Client: The target is a Nudix hydrolase domain-containing protein from Pentapetalae: MVVASVSQENVVALVSRTGRELQRYKKGRRQVVGCIPYRYKIGDQNSLEAPEELEVLVITSQKGKGMLFPKGGWELDESKKEAALRETMEEAGVRGTVGGKLGKWSFKSKTHDTFYDGYMFPLLVQEQLELWPEQNFRQRKWMSVSEAWEVCLHWWMKEALERLITRLTGQKLGRVKQVVGSIHCIEDAKSDLLTA

The starting design is a 79-residue minibinder: DDFDFGQPFDPEPLFEFLAKYLSGPQADEVRRLLREVGDRSLSKSRRIEAGKQLLPVLSQVLPRSIYRRVARMIFEAVQ

Backbone model:
Amino acid sequence: MVVASVSQENVVALVSRTGRELQRYKKGRRQVVGCIPYRYKIGDQNSLEAPEELEVLVITSQKGKGMLFPKGGWELDESKKEAALRETMEEAGVRGTVGGKLGKWSFKSKTHDTFYDGYMFPLLVQEQLELWPEQNFRQRKWMSVSEAWEVCLHWWMKEALERLITRLTGQKLGRVKQVVGSIHCIEDAKSDLLTA
Amino acid sequence: DDFDFGQPFDPEPLFEFLAKYLSGPQADEVRRLLREVGDRSLSKSRRIEAGKQLLPVLSQVLPRSIYRRVARMIFEAVQ
């Protein structure tokens, strides 16, 4: 009975389930989730008067060419929020409370004829970890909202940041209402998601 | 054939898989640190410290994709 659960059929099924990255390729499209990790600058998480009282956590890209918010592939055995939490812990070493989705963006790889869906969530940071998987490949840095806006690599992450600030403060950053950037212009070809 | 990164953390099978990437002296140190990560009789702080010493060594010798999976296992083991 217990030995039967590890039969050749069970071994093949276990490999398939433990091979999440391979199953994502079977869907024919890439699903990406990410977080904007944030904290209150003065430590009062119940009071927010203006965007400058917030900080957000950015990380370096894998090749060091820019700054972005943590993101990664959505795997089949988890919800979007669970994936966003997992990717943020793995890339930025923080945990906390994930809020409601900020939005969904569709974009296309410059090098592949494949659509990606990106979902961004706010994460109120409650814990910064001493040990996290990507600490040797990523710098993490708390920034003001204005600084993060200026350095963030992806226009759709900038839009997600604007939505977060509007939600938390009722104020806008003053840039989101202009021309929306190209839905198809992304650097994801260089990310872990494409190599997964 | 391939190492199962979904299995529960166990320092000995993981070390046997990693040994092919390590020199003799590195292998001794990695084995010791993996055992510390998995030793529940040690404090969480002690096991975290072992993990912090492991990750830089592994990042220098493992392919990126393997490193990510091993680092995830180590991280989960110290929780």

Where do they meet?

Consultant: The binder's third and fourth helices lie against a target loop running from Leu129 to Phe137 and a target helix carrying Arg86, Met89 and Glu90. Every structure here, and every gain, loss or tie, comes from computation rather than measurement.

Client: Each trial changes the best binder so far, the baseline. Is it improved by Leu55 to Lys with Val78 to Leu?

Consultant: It appears not; predicted binding worsens sharply. Originally, both residues touch target Leu131, and Leu55 also meets target Gln135. The variant finds no reliable placement. A charge beside that leucine is a plausible cause, but this trial cannot separate the two substitutions.

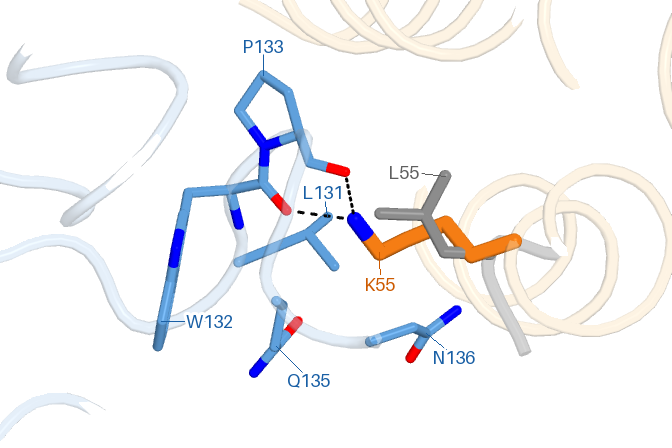
Leu55 to Lys near target Leu131 and Gln135, with the old side chain gray, the new one orange and target residues blue. Each close-up shows one of several predicted models, with close polar atoms joined by dashes; the text goes by what most predictions agree on, which may be fewer bonds.

Client: Does Arg68 to Ser improve affinity?

Consultant: No, predicted affinity is about steady, and the baseline stays. Arg68 forms salt bridges with target Glu90 and Glu134, while serine makes no lasting contact. Those bridges seem to add little, perhaps because water competes well for the charges.

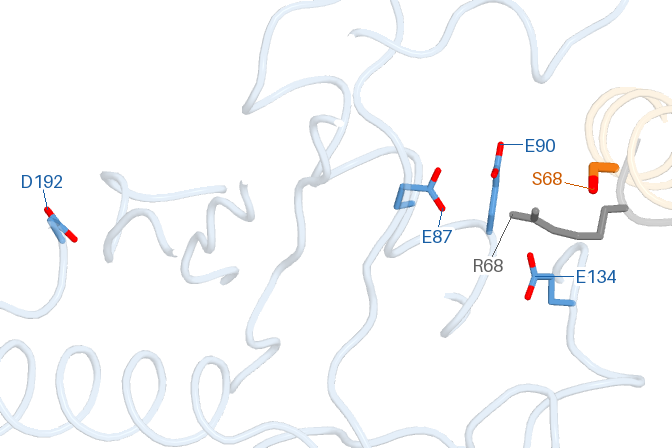
Arg68 to Ser, with target Glu90 and Glu134.

Client: Does the Leu55 to Arg variant lose affinity?

Consultant: Yes, a large loss is predicted. Leucine's contacts with target Leu131 and Gln135 give way to a complex with no dependable arrangement. This substitution acts alone, suggesting that a long, charged side chain suits this hydrophobic contact poorly.

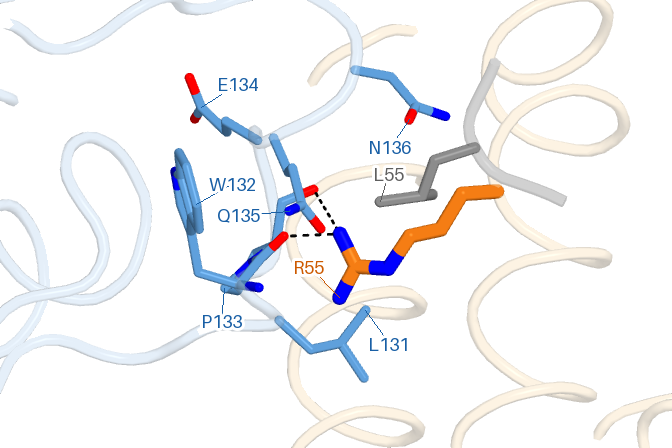
Leu55 to Arg beside target Leu131, Pro133 and Gln135.

Client: With Arg72 to Trp, is binding tighter or looser?

Consultant: Tighter in the prediction, so this becomes the baseline. Arg72 has a salt bridge with target Glu90, but also sits near the positive charges of target Arg20 and Arg86. Tryptophan lies against target Arg86, Glu90 and Pro133. Removing repulsion and adding a broad ring probably outweigh the lost bridge.

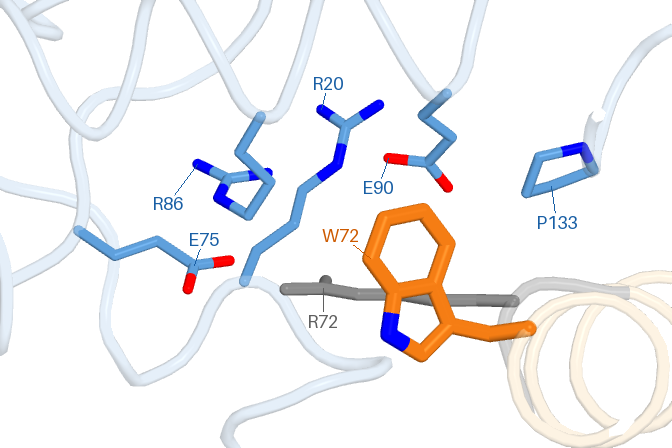
Arg72 to Trp among target Arg20, Arg86, Glu90 and Pro133.

Client: Claim: Asp4 to Ser with Phe75 to Lys makes a better binder. Agree or disagree?

Consultant: Disagree; it is expected to bind worse. Position 4 has no lasting target contact either way. Phe75 nestles among target Met89, Leu129 and Pro133, whereas lysine loses the proline and brings its charge near target Arg95. The binder shifts, and its Lys52 loses a salt bridge to target Glu130. Position 75 is the likelier cause, though it isn't isolated.

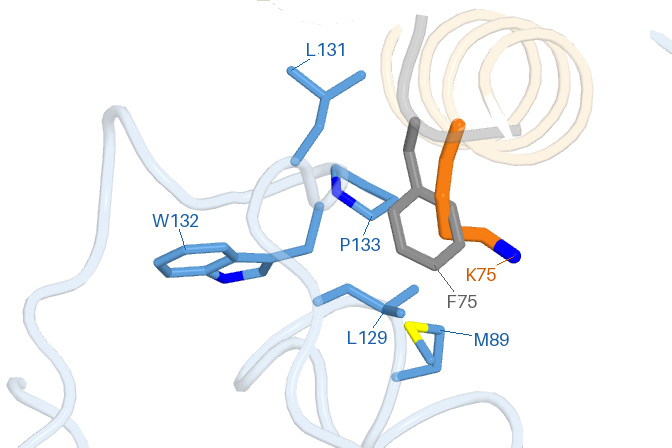
Phe75 to Lys against target Met89, Leu129 and Pro133.

Client: Is the binder improved by Lys52 to Gly with Trp72 to Thr?

Consultant: It appears not; computed binding falls steeply. Glycine gives up the bridge to target Glu130 and only brushes target Leu131. Threonine merely grazes target Glu90 and Pro133 and loses target Arg86. Two contact points shrink together, so their shares of the loss are unknown.

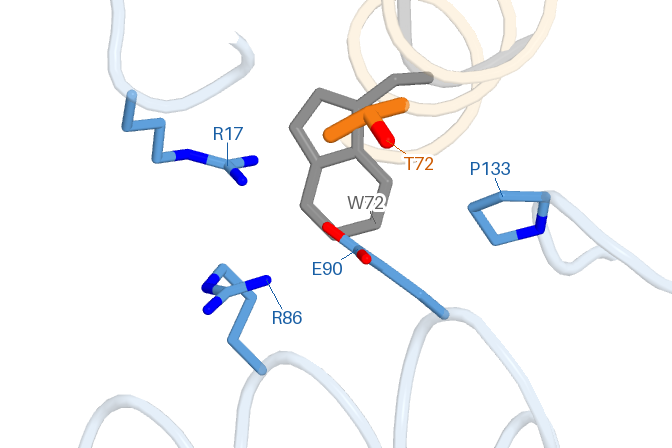
Trp72 to Thr, with target Arg86, Glu90 and Pro133.

Client: Does Arg68 to Trp raise affinity?

Consultant: No, predicted affinity drops heavily. The bridges to target Glu90 and Glu134 are replaced by no trustworthy binding arrangement at all. Serine gives up those bridges harmlessly, so bulk is the likelier trouble, perhaps because the binder now has Trp72 one helical turn away.

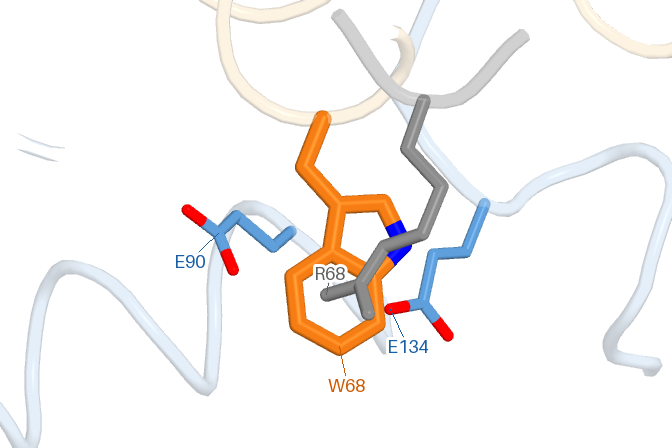
Arg68 to Trp near target Glu90 and Glu134.

Client: Does the Arg64 to Val variant lose affinity?

Consultant: Yes, a loss is predicted. Arg64 rests against target Phe137, while valine keeps no consistent contact, and binder Lys52 also packs less against target Glu130. Arginine's long chain and flat tip suit an aromatic neighbour; valine is probably too short to reach.

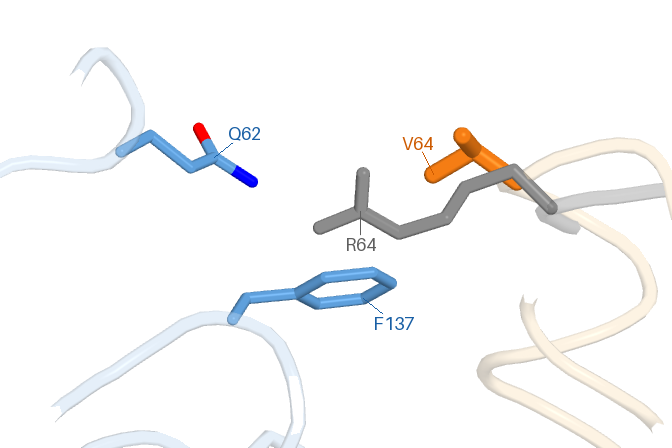
Arg64 to Val, with target Gln62 and Phe137.

Client: Does Ile74 to Met bind more tightly or more loosely than the baseline?

Consultant: More loosely, as modelled. Both side chains only skim target Leu131. Elsewhere, binder Ile48 gains contact with target Glu130, and binder Pro56 loses target Asn136. These small changes don't clearly explain the result.

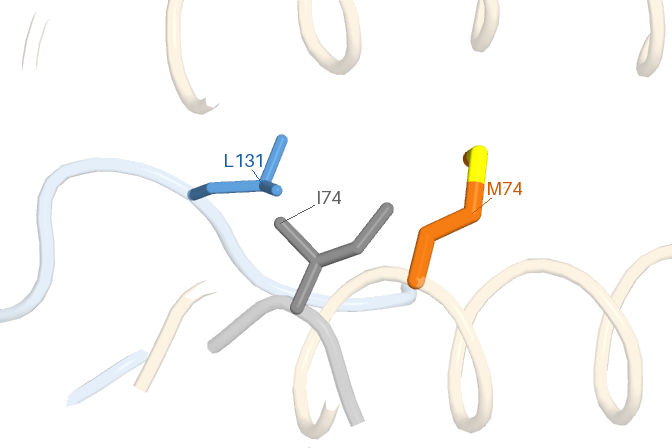
Ile74 to Met beside target Leu131.

Client: Claim: Ser59 to Tyr beats the baseline. Agree or disagree?

Consultant: Disagree; it is predicted to bind far worse. Tyrosine touches target Phe137 just as serine does, but the binder moves, breaking its Lys52 bridge to target Glu130 and its Arg69 contact with target Thr18. The ring may need more room than this spot offers.

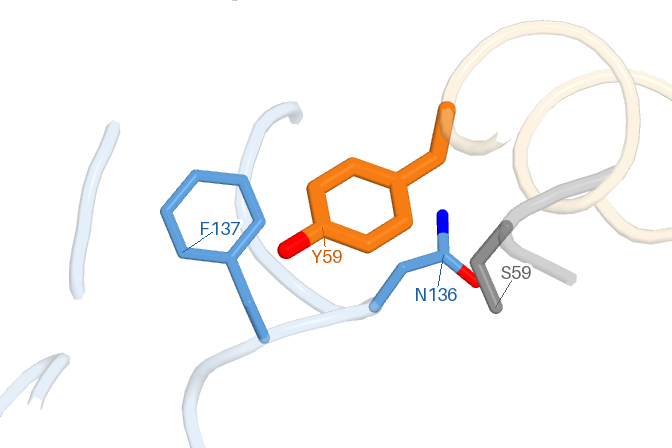
Ser59 to Tyr near target Asn136 and Phe137.

Client: Is the binder improved by Pro56 to Gly with Ser59 to Ala?

Consultant: It appears so; predicted binding improves, and both substitutions join Trp72 in the baseline. Glycine keeps only a trace of proline's contact with target Asn136, while alanine touches both that residue and target Phe137. Binder Lys52 gains contact with target Leu131, and binder Arg69 leaves target Thr18. Smaller side chains may let the helix settle against the loop, but neither substitution can be credited alone.

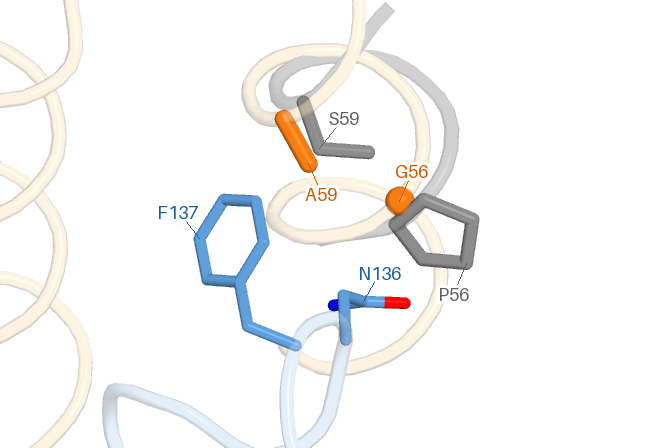
Ser59 to Ala and Pro56 to Gly, with target Asn136 and Phe137.

Client: From there, does Ala59 to Tyr improve affinity?

Consultant: No, computed affinity drops sharply. Tyrosine retains alanine's partners, target Asn136 and Phe137, but binder Leu55 loses target Gln135. Tyrosine fares badly here on both backgrounds, which points to a tight space.

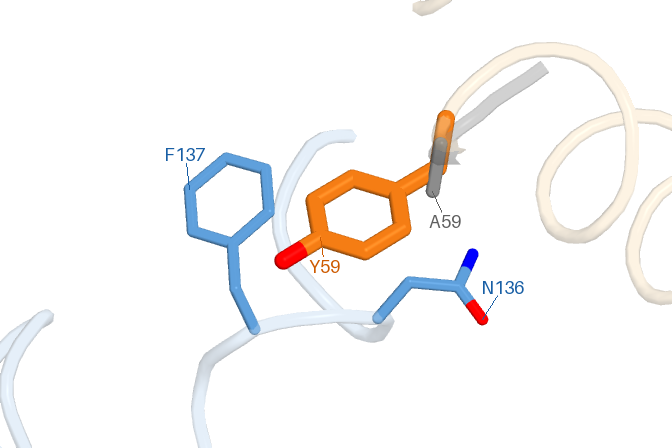
Ala59 to Tyr against target Asn136 and Phe137.

Client: Does the Trp72 to Arg variant lose affinity?

Consultant: Yes, the prediction shows a loss. Tryptophan by now covers target Arg86, Met89, Glu90 and Pro133. Arginine trades that for salt bridges with target Glu75 and Glu90, and again sits near positive target Arg86. Broad packing seems worth more here than charge pairing.

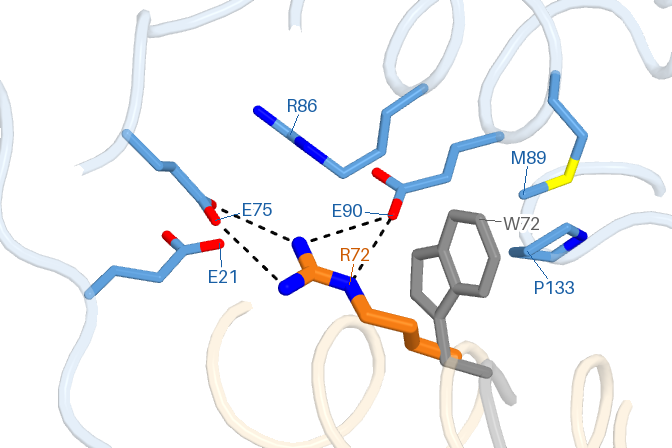
Trp72 to Arg among target Glu75, Arg86, Met89, Glu90 and Pro133.

Client: Is binding tighter or looser with Arg69 to Thr and Trp72 to Phe?

Consultant: Much looser, by the prediction. Phenylalanine keeps target Met89 and Glu90 but loses target Arg86 and Pro133. Arg69 has no lasting contact in the baseline; in the shifted complex, threonine meets target Leu14 and Val15 and hydrogen bonds to target Thr18. The smaller ring may not span the site, though either substitution could drive the loss.

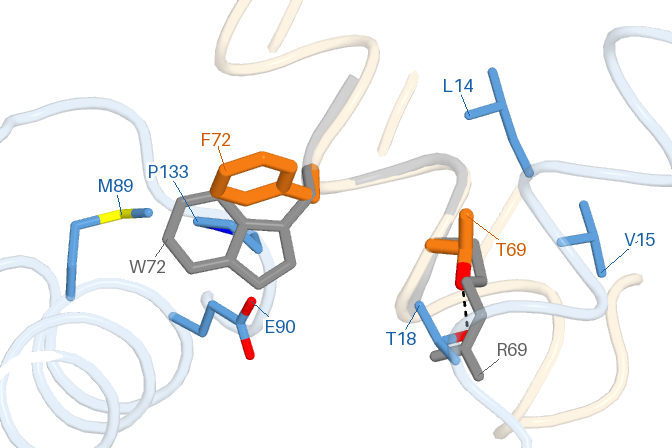
Trp72 to Phe and Arg69 to Thr near target Leu14, Val15, Thr18, Met89 and Glu90, with the old binder overlaid on the new pose.

Client: Claim: Leu55 to Glu makes a better binder. Agree or disagree?

Consultant: Disagree; expected binding is far weaker. Glutamate still touches target Leu131 but loses target Gln135. The binder shifts, and despite new contacts elsewhere, its Phe75 leaves target Pro133. Charges of both signs do poorly at 55, suggesting that it needs a hydrophobic side chain.

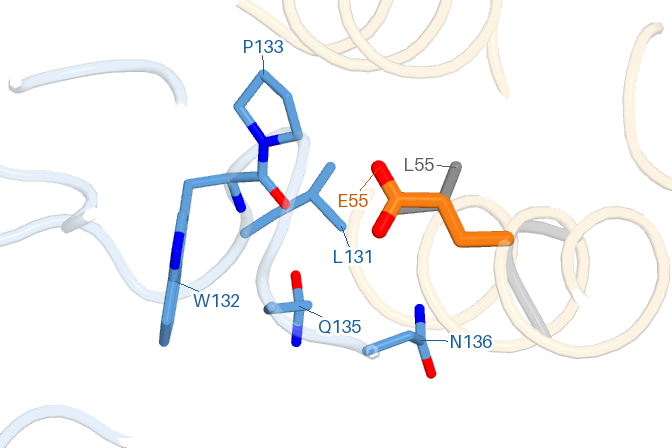
Leu55 to Glu near target Leu131 and Gln135, with the old binder overlaid on the new pose.

Client: Is the binder improved by Val70 to Ala?

Consultant: It appears not; predicted binding hardly changes, so valine stays. Neither side chain holds a target contact, which may explain the tolerance. The binder does shift, bringing its Phe17 to target Val15 and its Phe75 to target Leu131, without evident benefit.

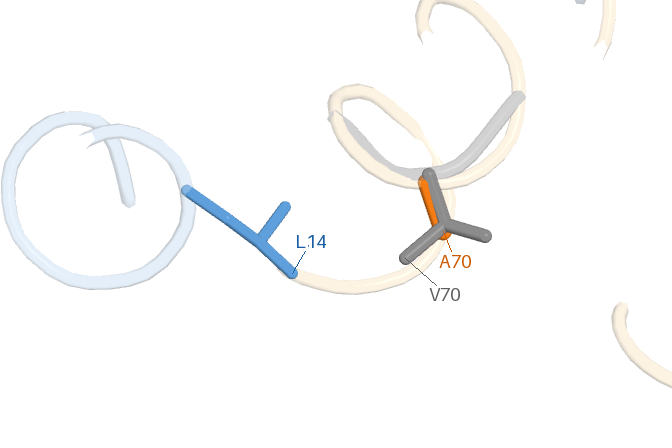
Val70 to Ala, with target Leu14 and the old binder overlaid on the new pose.

Client: Does Asp2 to Gly improve affinity?

Consultant: No, modelled affinity is about the same, and the baseline stands. This position lies in the binder's N-terminal loop, where neither residue engages the target, so its charge probably matters little.

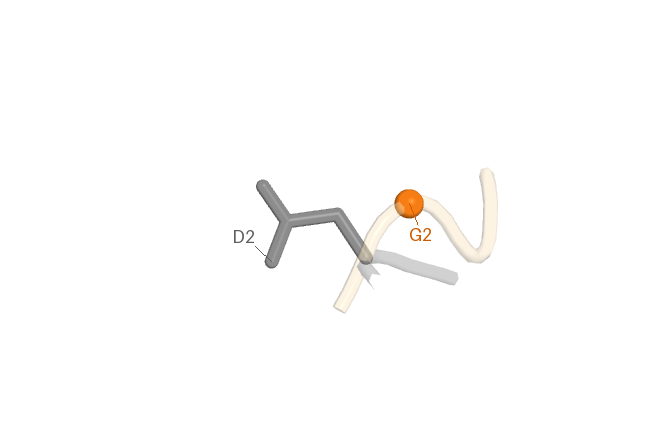
Asp2 to Gly, with the old binder overlaid on the new pose and no target residue close enough to draw.

Client: Which design is best overall?

Consultant: The one carrying Pro56 to Gly, Ser59 to Ala and Arg72 to Trp. Its interface is confidently modelled, and it is predicted to bind far better than the start: DDFDFGQPFDPEPLFEFLAKYLSGPQADEVRRLLREVGDRSLSKSRRIEAGKQLLGVLAQVLPRSIYRRVAWMIFEAVQ

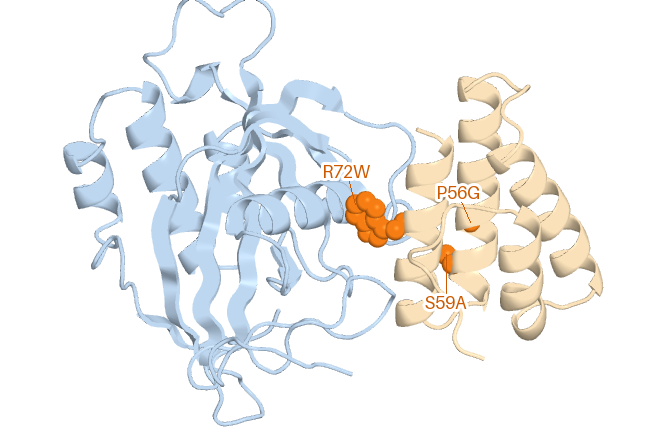
The whole final complex, with the target pale blue, the binder pale orange and side chains that differ from the start as orange spheres.

Client: What does this target want from a binder?

Consultant: The predictions favor hydrophobic and aromatic packing: tryptophan at 72 across target Arg86, Met89, Glu90 and Pro133, phenylalanine at 75 among target Met89, Leu129 and Pro133, and leucine at 55 against target Leu131. They favor small residues at 56 and 59, at least as a pair, the long arginine at 64 beside target Phe137, and isoleucine over methionine at 74.

Binder Lys52 bridges to target Glu130 and binder Val78 touches target Leu131, though neither is varied alone. Binder Tyr67 hydrogen bonds to the backbone of target Pro133 and binder Ala71 rests on that proline, both untested.

The predictions argue against charge at 55 and probably 75, arginine at 72, and bulky rings at 59 or 68. Salt bridges alone are a poor guide: those from binder Arg68 appear dispensable.